# Recognition of archaeal elongation factor 1-beta by a helical minibinder

Target, elongation factor 1-beta from Archaea: MGRVLVTLKILPDGVESNLDELTEKLKNLDVGKFNSIEKEPIAFGLVALKPSYVVEDSGGVSDLLEEKAREIAGVKAAEVVDATLV

Starting binder, 94 residues: SLVGRLIRYYQQQAADLQRLIAAGNTSRALVELLIDALEAHVNEVVEAVPEVDVTEVRRRIDEARRQLAEGPEGVHHALVTIVEILIRELQLLQ

Structure prediction before any mutation:
């Protein structure tokens, strides 16, 4: 059974979102094991967050990650942007 | 200078957005956030320099909102309009 490193792209609600609080919530998702998080500046102070997680290579796990991230207050959008076997 | 730094800032933002467009890494949510952020930036400029004329910039922002409302094709059109505002309209204010 293989492991997958899944990376999400998270758009916060707006420029005034508390990125530190959002980062802590993303680190504590109850899906797989948190690996790292990067900040990706967009424009005018908007910053996308790109957390990654090591998960089981099983069906639906990426969808579950997206769903759990979308449930966090302050997240406007969440989607998987990369998945690599590890 | 301050003006030169603002021009380079707008050019950098436009280049970053153009790369997102080319990669197909765009969405309605992203464009909504960008329009709101751009409008907020324009409001800050007016607060700092009350005599500045932002009529045309605001018209183009409204155009981007209308394009976004047109459906899926509108997302691309609105994003192009945002890039044009950054490249042309905001630099003309400076």
């Amino acid at each position: 059974m293989g492991r997958v490193l899944v990376t999400l792209k998270i758009l916060p609600d707006g420029v005034e979102s508390n990125l530190d609080e959002l980062t802590e919530k993303l680190k504590n998702l109850d899906v797989g094991k948190f690996n790292s998080i990067e900040k990706e500046p967009i424009a005018f102070g908007l910053v996308a967050l790109k957390p990654s997680y090591v998960v089981e290579d099983s069906g639906g796990v990426s969808d579950l990650l997206e769903e759990k991230a979308r449930e966090i207050a302050g997240v406007k959008a969440a989607e998987v942007v990369d998945a690599t076997l590890v | 200078s301050l003006v030169g730094r603002l021009i380079r800032y707008y050019q950098q933002q436009a280049a970053d957005l153009q790369r997102l467009i080319a990669a197909g890494n765009t969405s309605r949510a992203l464009v909504e956030l960008l329009i709101d952020a751009l409008e907020a930036h324009v409001n800050e400029v007016v607060e700092a320099v009350p005599e500045v004329d932002v009529t045309e910039v605001r018209r183009r922002i409204d155009e981007a909102r209308r394009q976004l409302a047109e459906g899926p094709e509108g997302v691309h059109h609105a994003l192009v309009t945002i890039v044009e505002i950054l490249i042309r309209e905001l630099q003309l204010l400076q």

The target site comprised strand residues, including Leu11, Ile42, Ala43, Leu46 and Lys76, and loop residues, including Asp13 and Phe44. The starting binder met it mainly through helix 2, with contributions from helices 1 and 4.

All structures and effects on binding described here were computed, not measured. Each variant was built on, and compared with, the best design so far, called the incumbent.

## 1. Y9M, L30W and A37F

Relative to the starting design, Y9M, L30W and A37F made a much poorer predicted binder. Binder Tyr9 had lain against target Phe44, Leu30 against Ile42, and Ala37 against Phe44 and Leu46. The variant could not be placed reliably, and no single mutation could be blamed.

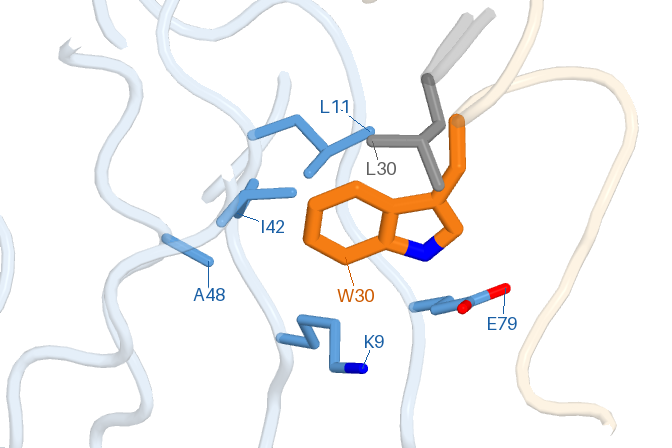
L30W near target Lys9, Leu11, Ile42 and Ala48, with the old side chain gray, the new one orange and target residues blue. In every panel, a dashed line is a polar contact in that particular model; the text goes by what most predictions agree on, which may be fewer bonds.

## 2. A29G

The predicted verdict on A29G was reduced binding. The methyl group of binder Ala29 had rested on target Lys76, and without it the binding geometry was uncertain. Glycine may have both removed that contact and loosened helix 2.

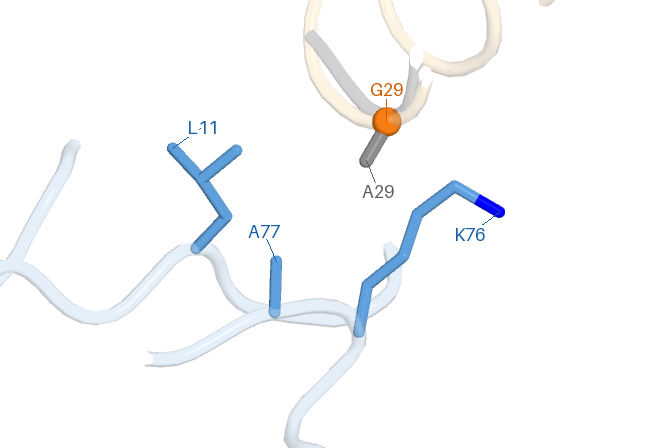
A29G with target Leu11, Lys76 and Ala77.

## 3. Q13Y, L33Y and A37I

The expected effect of Q13Y, L33Y and A37I was much weaker binding. Binder Gln13 had touched target Ala43, while Leu33 had nestled among Leu11, Asp13, Leu46 and Lys76. No dependable complex emerged, perhaps because all three replacements added bulk to the interface.

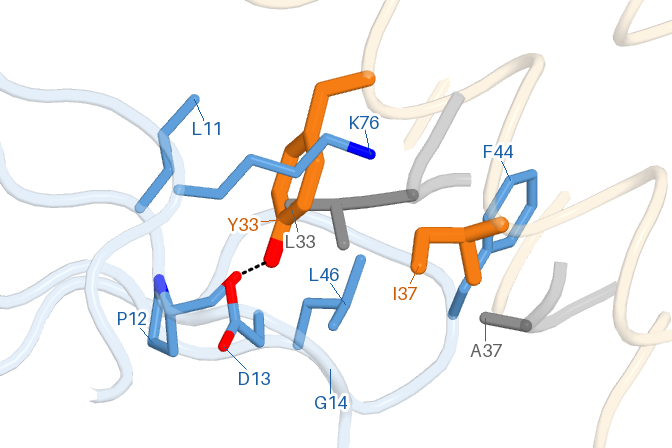
L33Y and A37I with target Leu11, Asp13, Phe44, Leu46 and Lys76.

## 4. N43A

With N43A, the binder was predicted to bind about as strongly as the incumbent. Neither side chain at this helix 2 position made lasting contact with the target. The mutation was not kept.

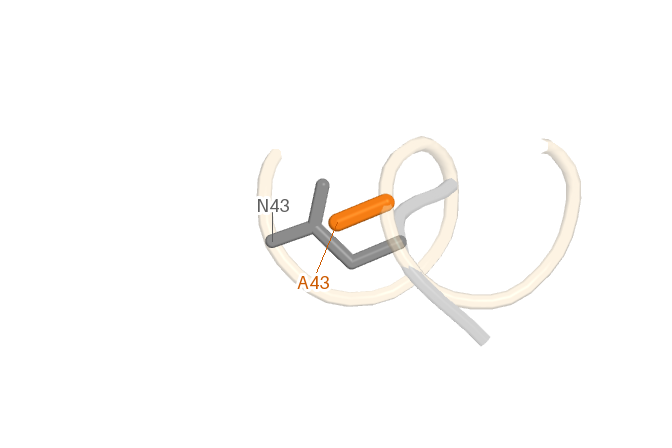
N43A, with no target residue close enough to draw.

## 5. L20E

L20E seemed to leave predicted affinity intact. Binder Leu20, in helix 1, had lacked a steady partner. Glutamate formed a salt bridge with target Lys9 but also approached target Glu40, so attraction and repulsion may have cancelled. The incumbent stood.

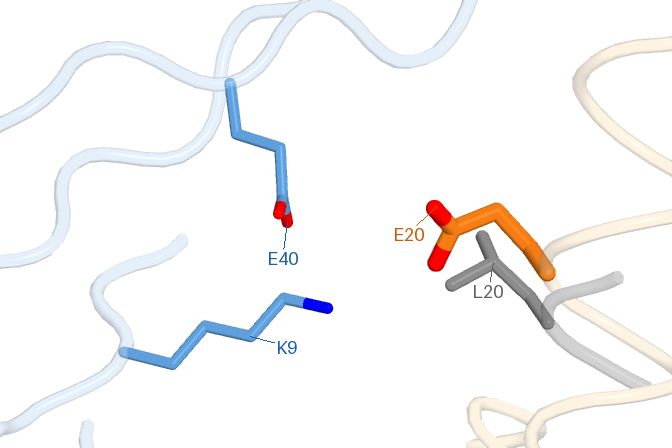
L20E with target Lys9 and Glu40.

## 6. D16N, V57I and G71D

D16N, V57I and G71D together made a much better predicted binder, which became the incumbent. Binder Asp16 had only grazed target Ile42, whereas the neutral Asn16 lay against Ala43. Positions 57, in helix 3, and 71, in a loop, had no persistent target contact before or after.

The surrounding interface shifted. Binder Leu17 and Val83 gained target Phe44, and Leu20 gained Ile42, while Ala29 lost Lys76 and Leu86 lost Phe44. Removing a charge may have let helix 1 settle closer, but none of these mutations was tested alone.

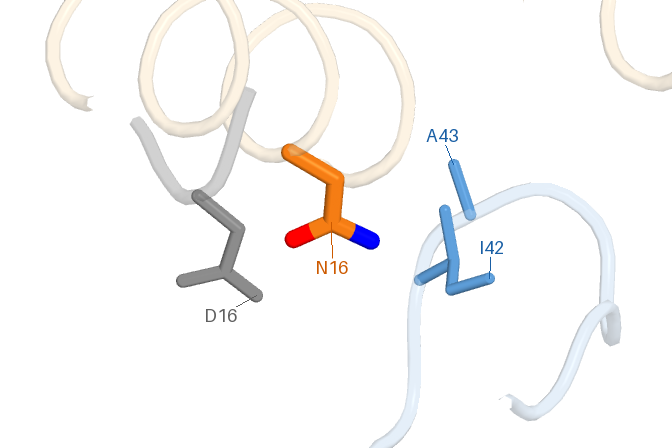
D16N with target Ile42 and Ala43.

## 7. L30W

The computed verdict on L30W alone was greatly reduced binding. Binder Leu30 had fitted against target Leu11 and Ile42. Tryptophan kept both and reached Lys9 and Ala48, and binder Leu17 gained target Ala43. However, binder Glu32 no longer packed against target Lys76, nor Leu33 against Asp13. The large ring probably gained its contacts by displacing helix 2.

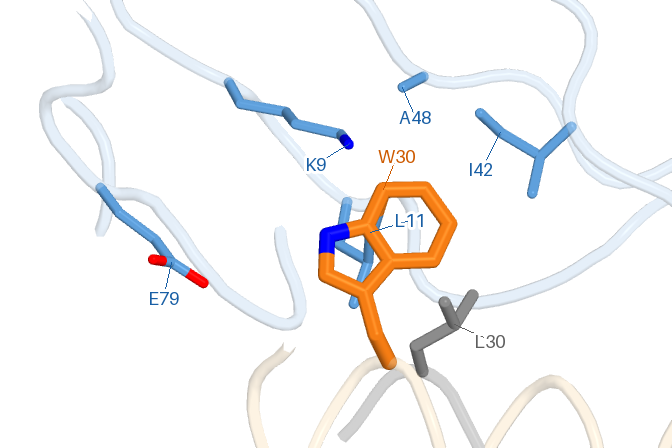
L30W with target Lys9, Leu11, Ile42 and Ala48.

## 8. H41Q

The predicted effect of H41Q was stronger binding, and it was carried forward. Both histidine and glutamine, in helix 2, touched target Phe44 and hydrogen-bonded to its backbone. Binder Leu33 gained target Leu46, while Asn16 slipped from Ala43. The flexible amide may have supplied the same bond while allowing the helix a better seat.

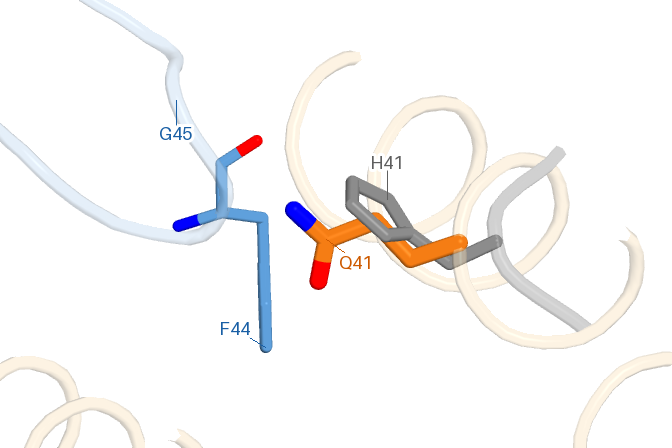
H41Q with target Phe44 and Gly45.

## 9. A29D

The A29D variant was expected to bind about as well as the incumbent and was not retained. Binder Ala29 was again touching target Lys76; aspartate kept that contact and added Ala77, but formed no salt bridge. Taken with A29G, this suggested that a small side chain sufficed here.

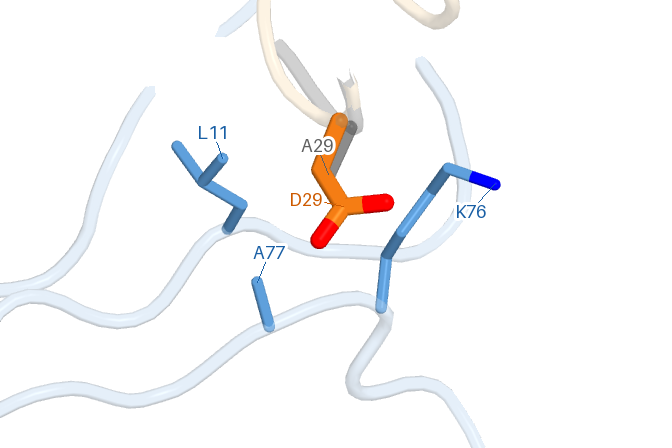
A29D with target Leu11, Lys76 and Ala77.

## 10. Y9F

Y9F appeared to diminish modelled affinity. Binder Tyr9 had brushed target Phe44 and Gly45, and phenylalanine held no steady contact. The hydroxyl group evidently mattered, although such faint contacts did not explain why.

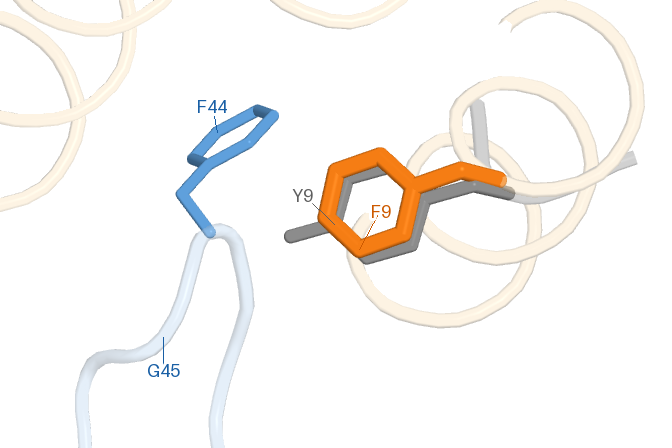
Y9F with target Phe44 and Gly45.

## 11. L33I

Relative to the incumbent, L33I made a poorer predicted binder. Like leucine, isoleucine touched target Leu11, Asp13, Leu46 and Lys76, but neighboring binder Glu32 lost its packing against Lys76. Branching closer to the backbone probably altered the fit, even with size and hydrophobicity conserved.

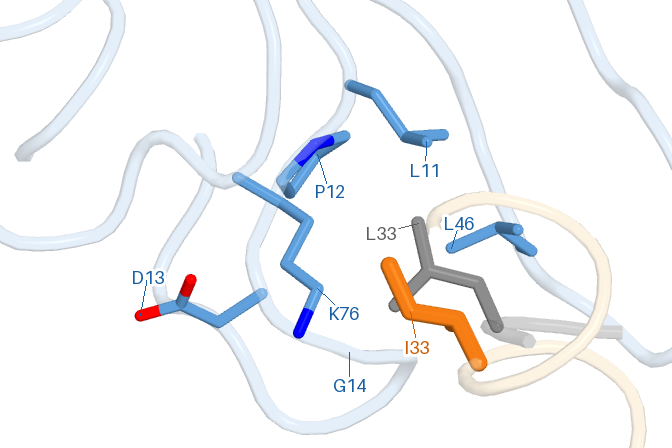
L33I with target Leu11, Asp13, Leu46 and Lys76.

## 12. R28E, A29D and I85S

The predicted verdict on R28E, A29D and I85S was essentially unchanged binding, so the incumbent remained. Binder Asp29 again met target Lys76 and Ala77. Position 28 and position 85, in helix 4, did not engage the target, which probably explained their tolerance of a charge reversal and a polar substitution.

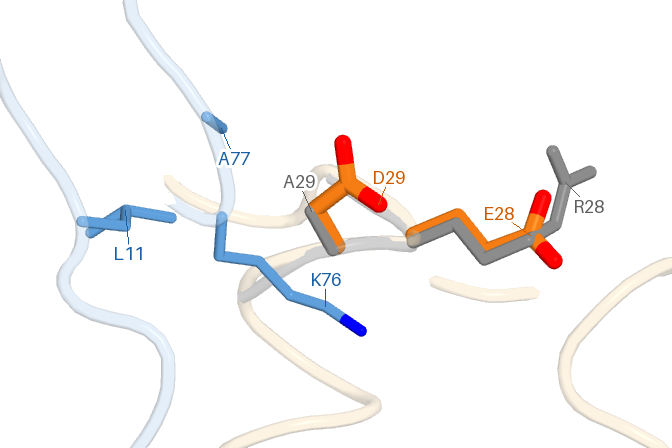
A29D and R28E with target Leu11, Lys76 and Ala77.

## 13. L33K, L34I and Q41R

The expected effect of L33K, L34I and Q41R was far weaker binding. Binder Lys33 hydrogen-bonded to the backbone of target Asp13 but abandoned Leu11, Leu46 and Lys76, and binder Glu32 stopped packing on Lys76. Binder Ile34 kept target Phe44 and added Ile42, Arg41 preserved the backbone bond to Phe44, and Tyr9 gained packing there. Lost hydrophobic contact at position 33 was a plausible cause, though it was not isolated.

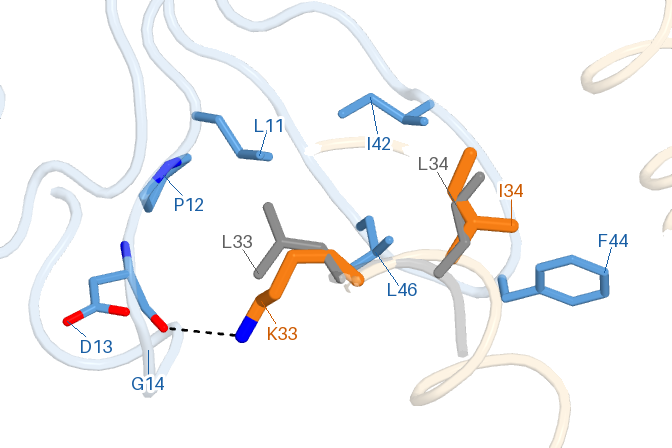
L33K and L34I with target Leu11, Asp13, Ile42, Phe44 and Leu46.

## 14. L17F

The L17F variant was predicted to bind much more weakly than the incumbent. Binder Leu17 had lain against target Phe44. Phenylalanine made no stable contact, and binder Ala37 lost Phe44 too. Rather than stacking with the target's ring, the rigid side chain apparently disrupted the pocket around it.

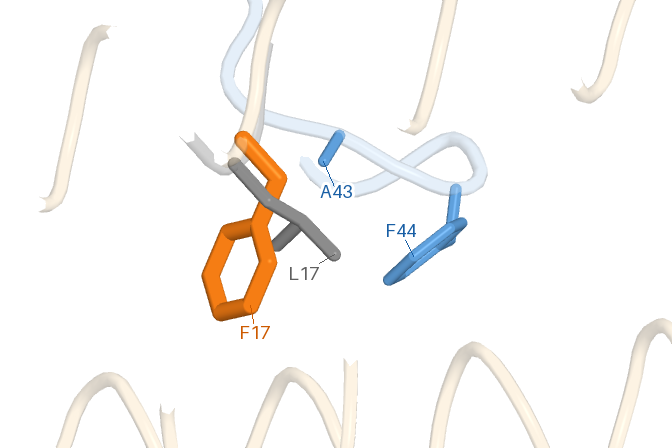
L17F with target Ala43 and Phe44.

## 15. L17V, L30A and L34S

L17V, L30A and L34S seemed to diminish predicted affinity sharply. Binder Val17 and Ser34 still touched target Phe44, but Ala30 reached only Leu11, giving up Ile42. Packing of binder Leu33 on target Leu11, and of Glu32 on Lys76, also disappeared. Shrinking three leucines together probably left the interface underfilled.

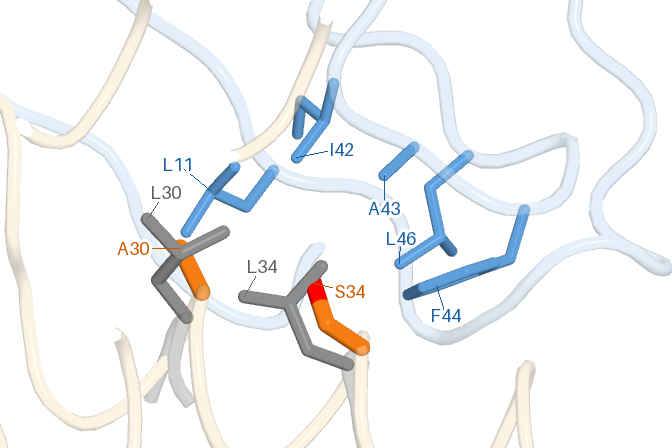
L34S and L30A with target Leu11, Ile42, Phe44 and Leu46.

## 16. N16P, E32K and Q41I

N16P, E32K and Q41I made a far poorer predicted binder. Binder Pro16 barely reached target Ile42 and may have distorted helix 1, where Tyr10 lost Phe44. Binder Lys32 replaced the salt bridge to target Lys76 with a like-charge encounter. Binder Ile41 still touched target Phe44 but could not hydrogen-bond to its backbone. Any of these could have contributed.

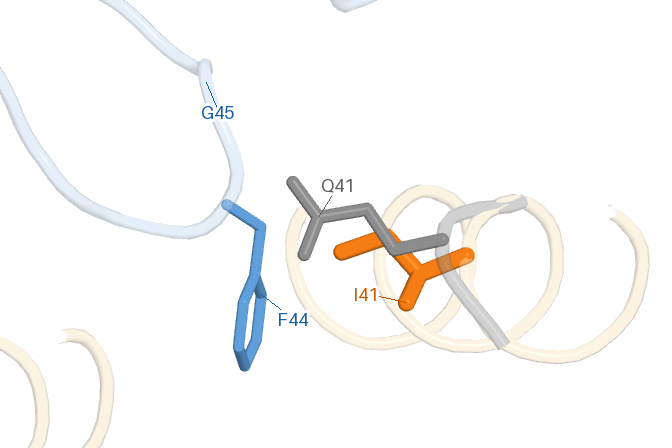
Q41I with target Phe44 and Gly45.

## 17. I7V

The computed verdict on I7V was binding much as before. Neither residue at this helix 1 position held a target contact, and the binder apparently tolerated the missing methyl group. The mutation was not adopted.

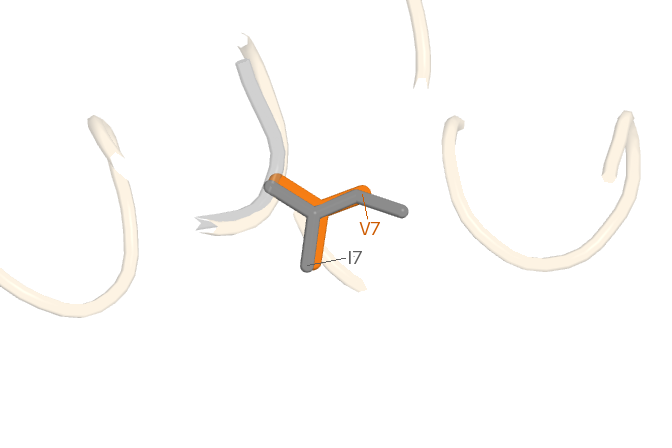
I7V, with no target residue near enough to show.

## 18. L17A, L30F and A37L

The predicted effect of L17A, L30F and A37L was much weaker binding. Binder Ala17 lost target Phe44, and Phe30 kept Leu11 but lost Ile42. Binder Leu37 extended beyond target Phe44 to Val15 and Leu46, yet Leu33 lost Asp13, and Glu32 lost both its packing and its salt bridge with Lys76. Together, the mutations probably unseated helix 2.

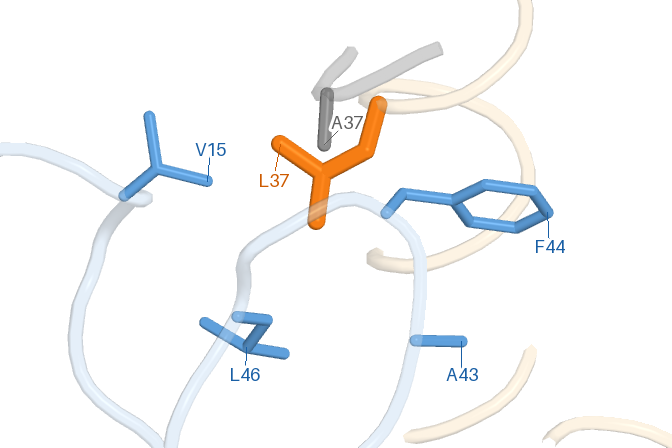
A37L with target Val15, Ala43, Phe44 and Leu46.

## The final design

The best design was variant 8, carrying D16N, H41Q, V57I and G71D. It had a confidently modelled interface and was predicted to bind far better than the starting design.

Final sequence: SLVGRLIRYYQQQAANLQRLIAAGNTSRALVELLIDALEAQVNEVVEAVPEVDVTEIRRRIDEARRQLAEDPEGVHHALVTIVEILIRELQLLQ

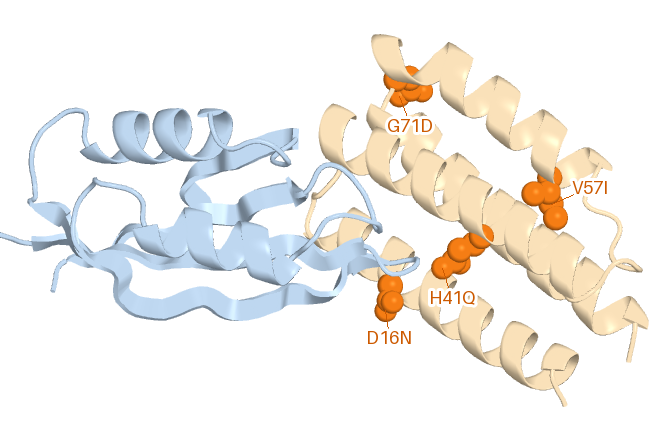
The final complex, with the target pale blue, the binder pale orange and side chains that differ from the start as orange spheres.

## What the target wanted

The predictions favored enclosing target Phe44 with binder Tyr10, Leu17, Leu34, Ala37, Leu38 and Val83, while Gln13 and Gln41 both touched it and hydrogen-bonded to its backbone. Glutamine was preferred to histidine at position 41, and tyrosine to phenylalanine at nearby position 9.

Along the target's strands, they favored binder Leu30 against Leu11 and Ile42, and Leu33 among Leu11, Asp13, Leu46 and Lys76. Binder Leu20 also covered target Ile42. Target Lys76 was met by the acidic binder Glu32 and by alanine or aspartate at position 29. Asn16, Ile57 and Asp71 were supported only as a set.

The predictions argued against aromatic residues at binder positions 17 and 30, isoleucine at 33 and glycine at 29. Larger residues at 37, smaller replacements for the interface leucines and lysine at 32 or 33 appeared only in unfavorable combinations, so those warnings were less certain. Extra contacts brought no predicted benefit when established packing was lost.